The starting design is a 68-residue minibinder with three helices, and it lays the middle one against the transcription antitermination protein NusB from Geotoga petraea.

Target sequence: MDISPVREFSFTILFQLNYRELNEEDIEFLIEENSKDAKLDQKSINQSKKYIQDLLSKREEIDNNIKKQLKNWKFERLGFVEKTSLRMGFYELEFKKNVPFKVAIDESIKLTKKYGEEKSIKFVNGLLDRFAKGIYSSNEG

Starting design: MISKEERERLAELLSRLYEQAKEIARDMNERDFYEYIFVNFLRQASGSGFSKRELREVFDEFIYREER

Predicted starting complex, target first:
Amino acid sequence: MDISPVREFSFTILFQLNYRELNEEDIEFLIEENSKDAKLDQKSINQSKKYIQDLLSKREEIDNNIKKQLKNWKFERLGFVEKTSLRMGFYELEFKKNVPFKVAIDESIKLTKKYGEEKSIKFVNGLLDRFAKGIYSSNEG
Amino acid sequence: MISKEERERLAELLSRLYEQAKEIARDMNERDFYEYIFVNFLRQASGSGFSKRELREVFDEFIYREER
């Protein structure tokens, strides 16, 4: 039990949005419906809302960066747990520089472990690690 | 050691999620359809005291019966 509650709630909303057209009304609806079970205070729910909205505002760039790391795999063939975990990890790695990159990667792996298949863990970890190298370590060498 | 009452409650949750998936994910491939159900099942069965493996077994049994 060590997944960030804000990240886990954000994951559940972002995961469900894969099954819907993106619009503000659907985002608000999902947040309200899923908050009934989350046992999160309003401050944490508001933090998740801001996280989700910011991520979605950058979704095209995030998805393009994921696609660049995919070699023989098509983005459209990813499972939605994998896709959502990758979107969150890539988002934090690129746009949340105050979050240590190891934390960003680890949190996405915890979500993949909890909700995804065992084989997805190594896949998600590999892509996140490669992307992080491009941002933090390999560019300085 | 899932009690009969807990098993029935989990089955009712799965029935609701399956009906949701038929509306929300009906045009999707089989993997994405069942992924919707299982991920939401894991989230909503959280705090039940059951492991992911135990919940997977309940899920698999439910789907087998629902589709036979």

The end of the binder's helix 1, the following loop and the early part of helix 2 gather around target Y19. Helix 2 also meets target F80, F15, Y115 and T12, while helix 3 reaches the target backbone around K114. All structures and outcomes here come from computer prediction, not from experiment. Each variant is made from, and compared with, the baseline: the best design up to that point.

## Variant 1: D32T

Q: In helix 2, D32 rests against target F80, and its backbone hydrogen-bonds to target Y19. Is the design predicted to bind worse after D32T?

A: No, about the same, so the baseline stays. Threonine keeps both contacts and adds target G79, while binder R31 switches partners. A backbone hydrogen bond needs no particular side chain, which may explain the tolerance.

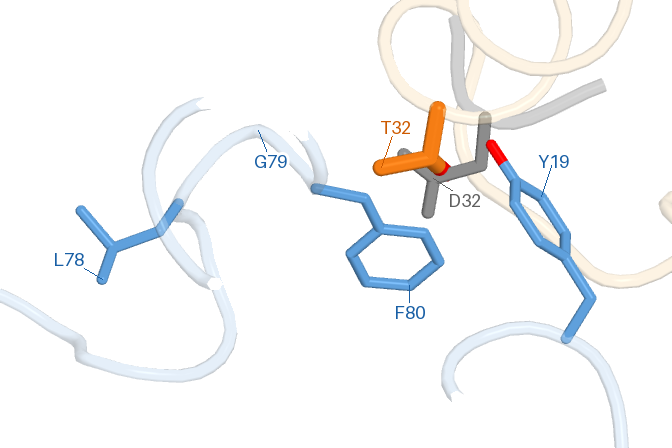
D32T near target Y19, G79 and F80, with the old side chain gray, the new one orange and target residues blue. Dashes in these pictures mark polar contacts in a single prediction; the description keeps to bonds found in a majority of the models.

## Variant 2: E35Q, L42Q, K52R

Q: In helix 2, E35 hydrogen-bonds to the backbone of target F80 and V81, and L42 leans on target Y115. In helix 3, K52 bonds to the backbone of target K113, K114 and G116. Do E35Q, L42Q and K52R damage binding?

A: They do; predicted binding suffers. Q35 keeps its hydrogen bonds but packs less widely, Q42 adds contact with target K114, and R52 loses the bond to target K113 and the packing against K114. Poorer fit at 35 or 52 is plausible, but no mutation can be singled out.

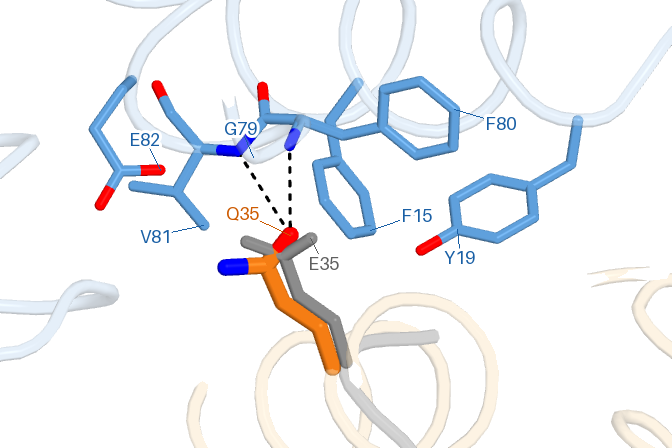
E35Q beside target F15, G79, F80 and V81.

## Variant 3: R43Q

Q: R43, in helix 2, lies against target T12 and hydrogen-bonds to target N34. Gain, loss or no change from R43Q?

A: Essentially no predicted change. Glutamine hydrogen-bonds to target T12 and touches Y115, and binder N40 gains a bond to target Q16. One polar arrangement seems to replace another of similar worth.

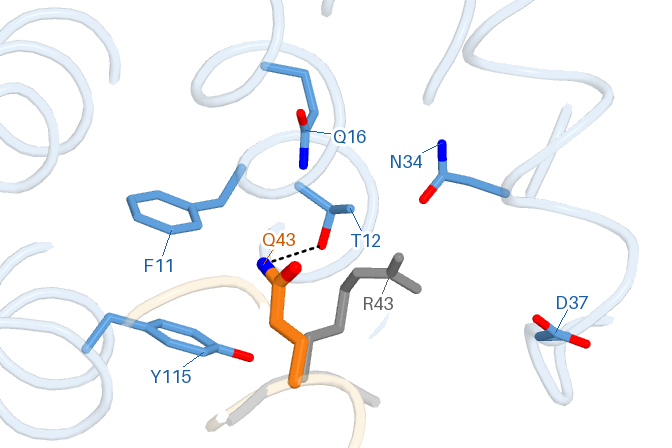
R43Q among target T12, Q16, N34 and Y115.

## Variant 4: R43I

Q: The baseline still has R43 against target T12 and N34. Does R43I make a worse binder?

A: No, it is predicted to bind better, and R43I joins the baseline. Isoleucine gives up the hydrogen bond and nestles against target T12 and Y115, while binder I24 picks up target R20. Glutamine also reaches Y115, without benefit, so the advantage probably comes from covering these groups with a compact, nonpolar side chain.

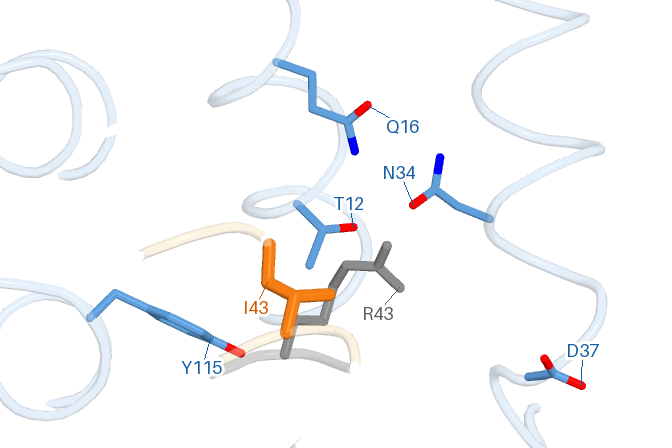
R43I among target T12, N34 and Y115.

## Variant 5: I24R, R31K, I43R

Q: I24, in helix 1, touches target Y19 and R20. In helix 2, R31 bonds to the backbone of target R77 and L78, and I43 covers target T12 and Y115. Do I24R, R31K and I43R harm binding?

A: They do; modelled binding weakens. R24 forms a salt bridge with target E33 but leaves Y19 and sits near the like-charged R20. K31 loses the backbone bonds. Restoring R43 undoes the previous gain, which likely explains part of the loss.

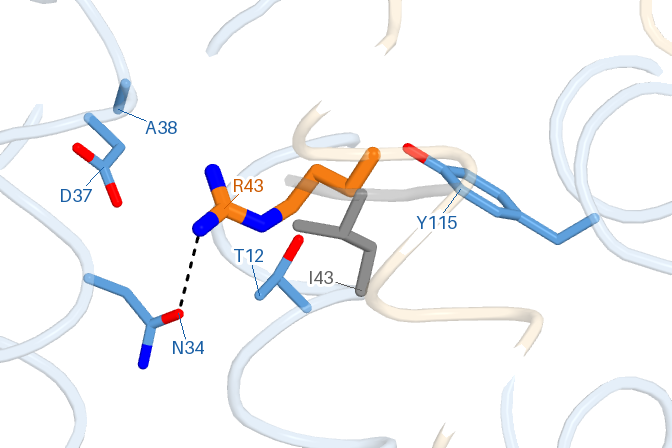
I43R near target T12, N34 and Y115.

## Variant 6: R31I, L42F, K52F

Q: R31 and K52 hydrogen-bond to separate stretches of target backbone, and L42 meets target Y115. Gain, loss or no change from R31I, L42F and K52F?

A: A large predicted loss. The binder can no longer be placed reliably, so its new contacts are unknown. The side chains of I31 and F52 cannot donate hydrogen bonds, and F42 may be too bulky; any of these could contribute.

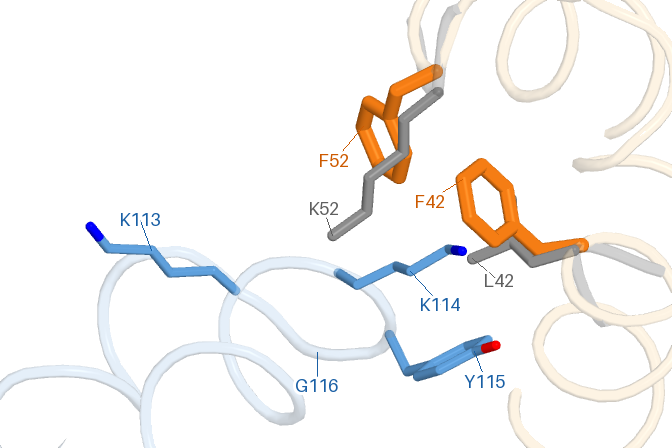
K52F and L42F laid onto the earlier design's pose, beside target K113, K114, Y115 and G116.

## Variant 7: K52D

Q: K52 bonds to the backbone of target K113, K114 and G116, where a helix ends. Is binding worse after K52D?

A: Yes, it is predicted to be worse. Aspartate still touches target K114 but makes none of those bonds. The exposed carbonyl oxygens at a helix end suit a positive hydrogen-bond donor, so a short acid is probably a poor match.

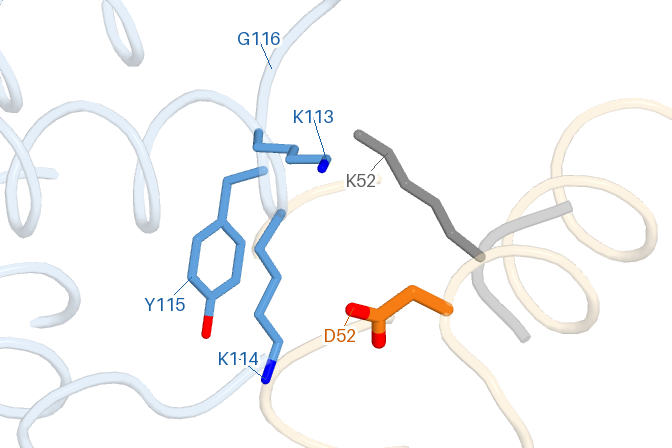
K52D beside target K113, K114, Y115 and G116.

## Variant 8: D32L, Y36K, L42E

Q: Along helix 2, the backbones of D32 and Y36 hydrogen-bond to target Y19, Y36 also presses against it, and L42 contacts target Y115. Do D32L, Y36K and L42E damage binding?

A: They do; predicted binding suffers greatly, and no trustworthy arrangement emerges. Placing charges beside the target's aromatic rings may be costly, though the three effects cannot be separated.

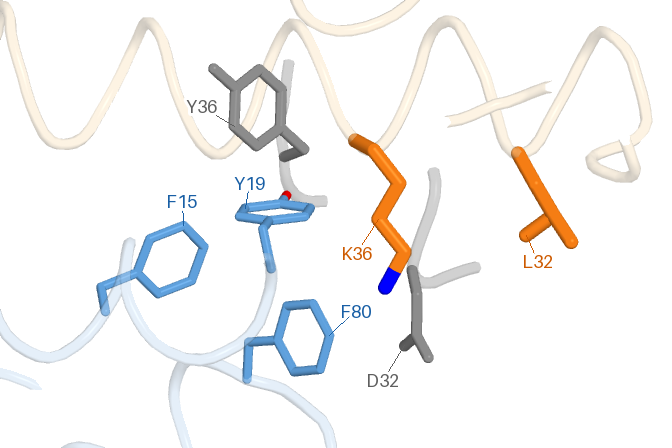
Y36K and D32L with target F15, Y19 and F80.

## Variant 9: D27G, N40M, S46D

Q: Loop residue D27 has no lasting target contact, N40 in helix 2 grazes target F15 and Q16, and S46 in the next loop brushes target K114. Gain, loss or no change from D27G, N40M and S46D?

A: A predicted gain, and all three enter the baseline. M40 settles against target F15 and Q16. D46 forms a salt bridge with target K114, despite lying near the acidic E8, and G27 stays out of contact. A few contacts elsewhere lapse, including R31's bond to target L78. The added packing, the charge pair or both may outweigh those costs.

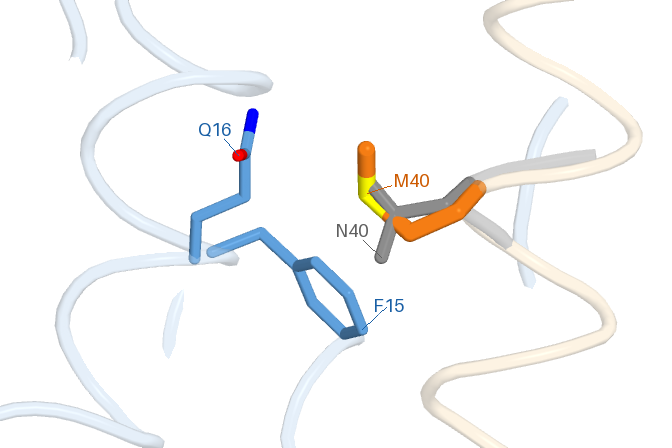
N40M beside target F15 and Q16.

## Variant 10: E5A

Q: E5, early in helix 1, lies away from the target. Is the binder worse after E5A?

A: No, its computed binding is about the same. Alanine makes no contact either, so the interface probably has little use for this position.

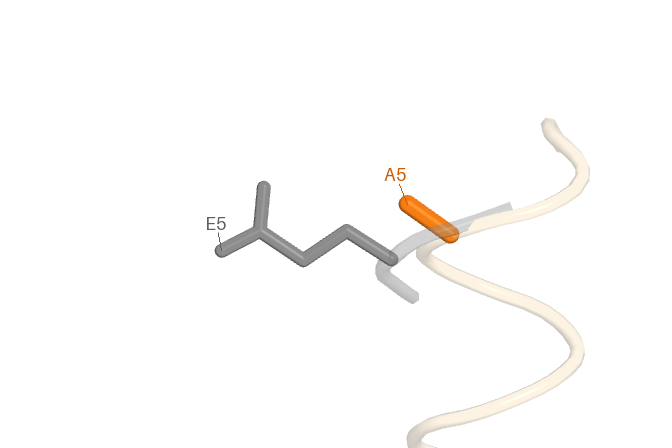
E5A, with no target residue close enough to draw.

## Variant 11: Y34L

Q: Y34 belongs to helix 2 but makes no consistent contact with the target. Does Y34L impair binding?

A: It does; predicted binding falls sharply, and the binder's placement becomes uncertain. Target contacts do not explain this. The tyrosine may support the binder's own fold, holding helix 2 in position.

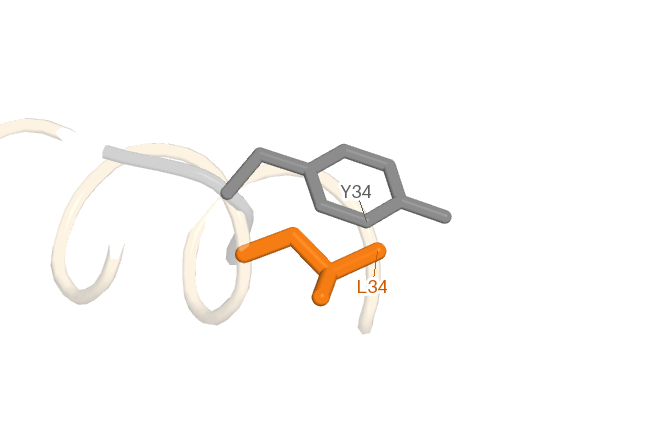
Y34L laid onto the earlier design's pose, with no target residue near enough to draw.

## Variant 12: R26G, M28H, N29S

Q: In the loop after helix 1, M28 touches target Y19, while R26 and N29 have no regular target partner. Gain, loss or no change from R26G, M28H and N29S?

A: No real change is predicted, and the baseline stands. H28 meets target Y19 and F80, while G26 and S29 stay clear. A histidine ring seems able to supply the surface that methionine offers.

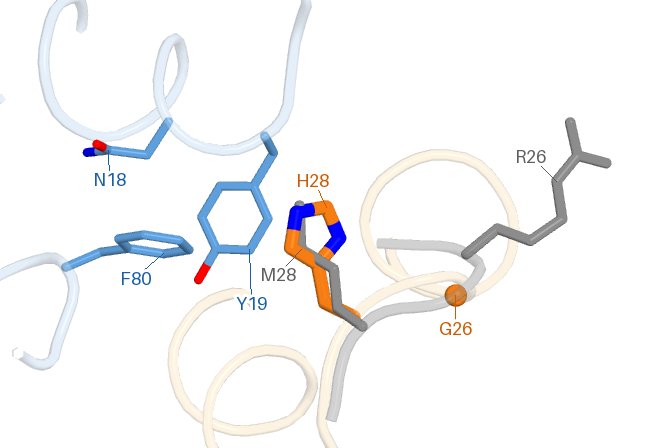
M28H and R26G with target N18, Y19 and F80.

## Variant 13: A25W, I43M, K52D

Q: A25, in helix 1, touches target Y19, I43 covers target T12 and Y115, and K52 bonds to the target's helix end. Is the binder worse after A25W, I43M and K52D?

A: Yes, far worse in the prediction. W25 and M43 keep their partners, and W25 adds a bond to the backbone of target Y19. However, position 52 loses its hydrogen bonds, D46 its salt bridge, and I24 and M40 some packing. K52D is harmful alone on an earlier baseline, so it likely contributes; the other mutations may deepen the loss.

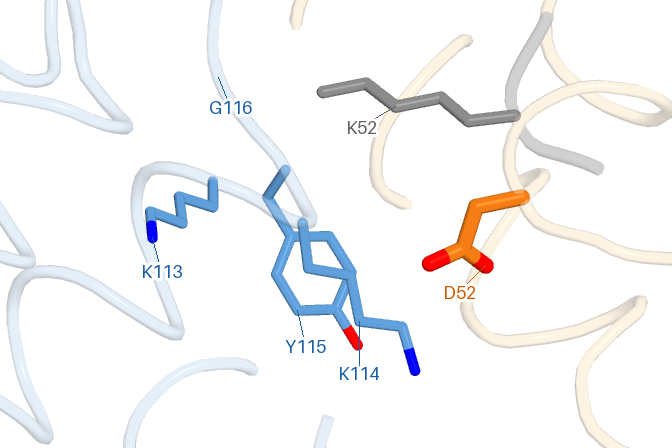
K52D next to target K113, K114, Y115 and G116.

## Variant 14: A11E, I24V, M28H

Q: A11 lies outside the interface in helix 1, while I24 and M28 both touch target Y19. Do A11E, I24V and M28H damage binding?

A: They don't; predicted binding holds steady, and the baseline is unchanged. V24 and H28 keep target Y19, H28 adds target F80, and E11 makes no contact. This edge apparently accepts modest changes that preserve its packing.

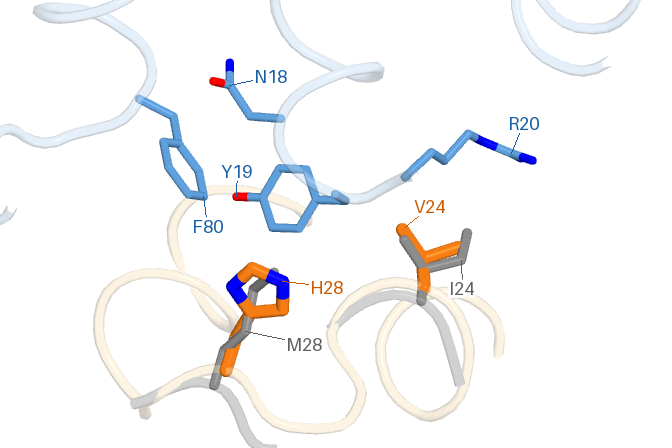
M28H and I24V around target Y19, R20 and F80.

## Variant 15: D32E, E35D, K52E

Q: D32 meets target Y19 and F80, E35 bonds to the backbone of target F80 and V81, and K52 holds the target's helix end. Gain, loss or no change from D32E, E35D and K52E?

A: A predicted loss. E32 keeps its contacts, but D35 loses the backbone bonds, probably because it is one carbon too short. E52 also forfeits its hydrogen bonds, and D46's salt bridge disappears. A new bond from binder R56 to target G116 evidently does not compensate. Positions 35 and 52 are both plausible causes.

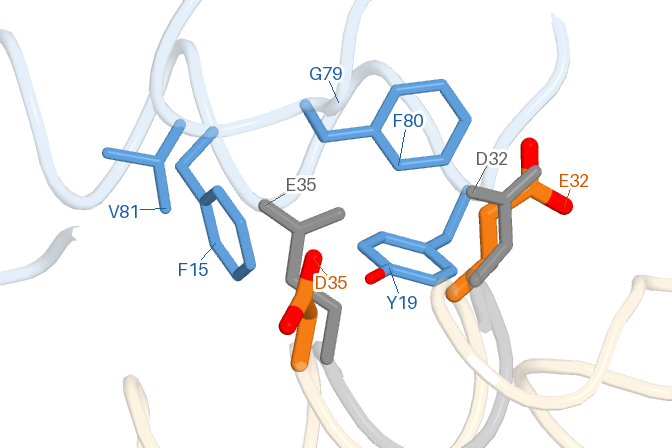
E35D and D32E near target F15, Y19, F80 and V81.

## Variant 16: M28W, Y36D, D46N

Q: M28 and Y36 lie against target Y19, and D46 pairs with target K114. Do M28W, Y36D and D46N make a worse binder?

A: Yes, predicted binding is far worse, with no dependable model of the complex. D36 replaces a ring with a small acid, N46 cannot form a salt bridge, and W28 may crowd its neighbours. Their individual shares are unknown.

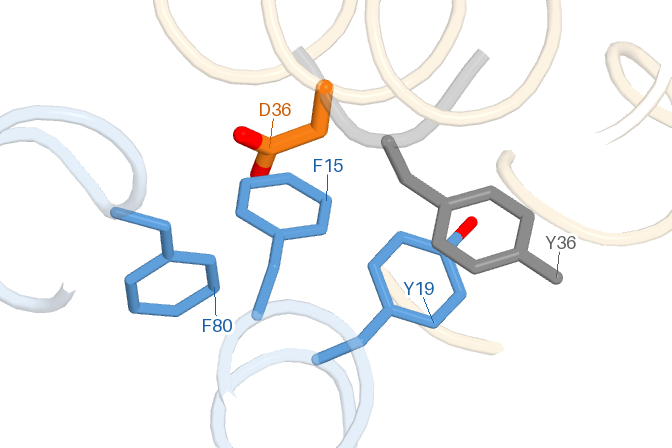
Y36D with target F15, Y19 and F80.

## The resulting design

The best design is variant 9, which carries D27G, N40M, R43I and S46D. It is predicted to bind far better than the start, with a confidently modelled interface.

Final sequence: MISKEERERLAELLSRLYEQAKEIARGMNERDFYEYIFVMFLIQADGSGFSKRELREVFDEFIYREER

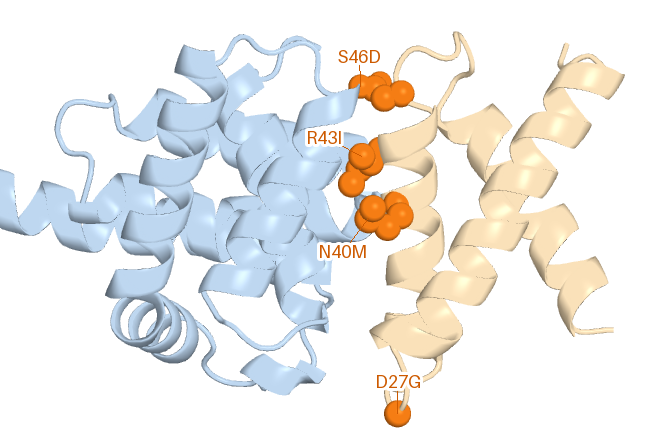
The whole final complex, with the target pale blue, the binder pale orange and side chains that differ from the start as orange spheres.

## What this target wants

The predictions favor a nonpolar face on helix 2, with binder V39, M40, L42 and I43 covering target T12, F15, Q16 and Y115. Isoleucine at 43 is the only improvement shown in isolation. Methionine at 40 and an aspartate at 46, facing target K114, are favored as part of a group with G27.

Around that face, the models favor side chains that reach the target's backbone: lysine at 52 for K113, K114 and G116, glutamate at 35 for F80 and V81, and arginine at 31 for R77. The evidence is firmest at 52, since the other two change only in combination.

Target Y19 is enclosed by binder positions 24, 25, 28, 32 and 36. Valine at 24, histidine at 28 and threonine at 32 are tolerated. Y36 seems worth keeping, as both variants that put a charge there fare far worse, though each has other mutations.

The predictions argue against an acid at 52 and, less directly, against shortening E35 or putting charges at 24, 36 and 42. They also favor keeping binder Y34, which shows that a residue can matter without a lasting contact with the target.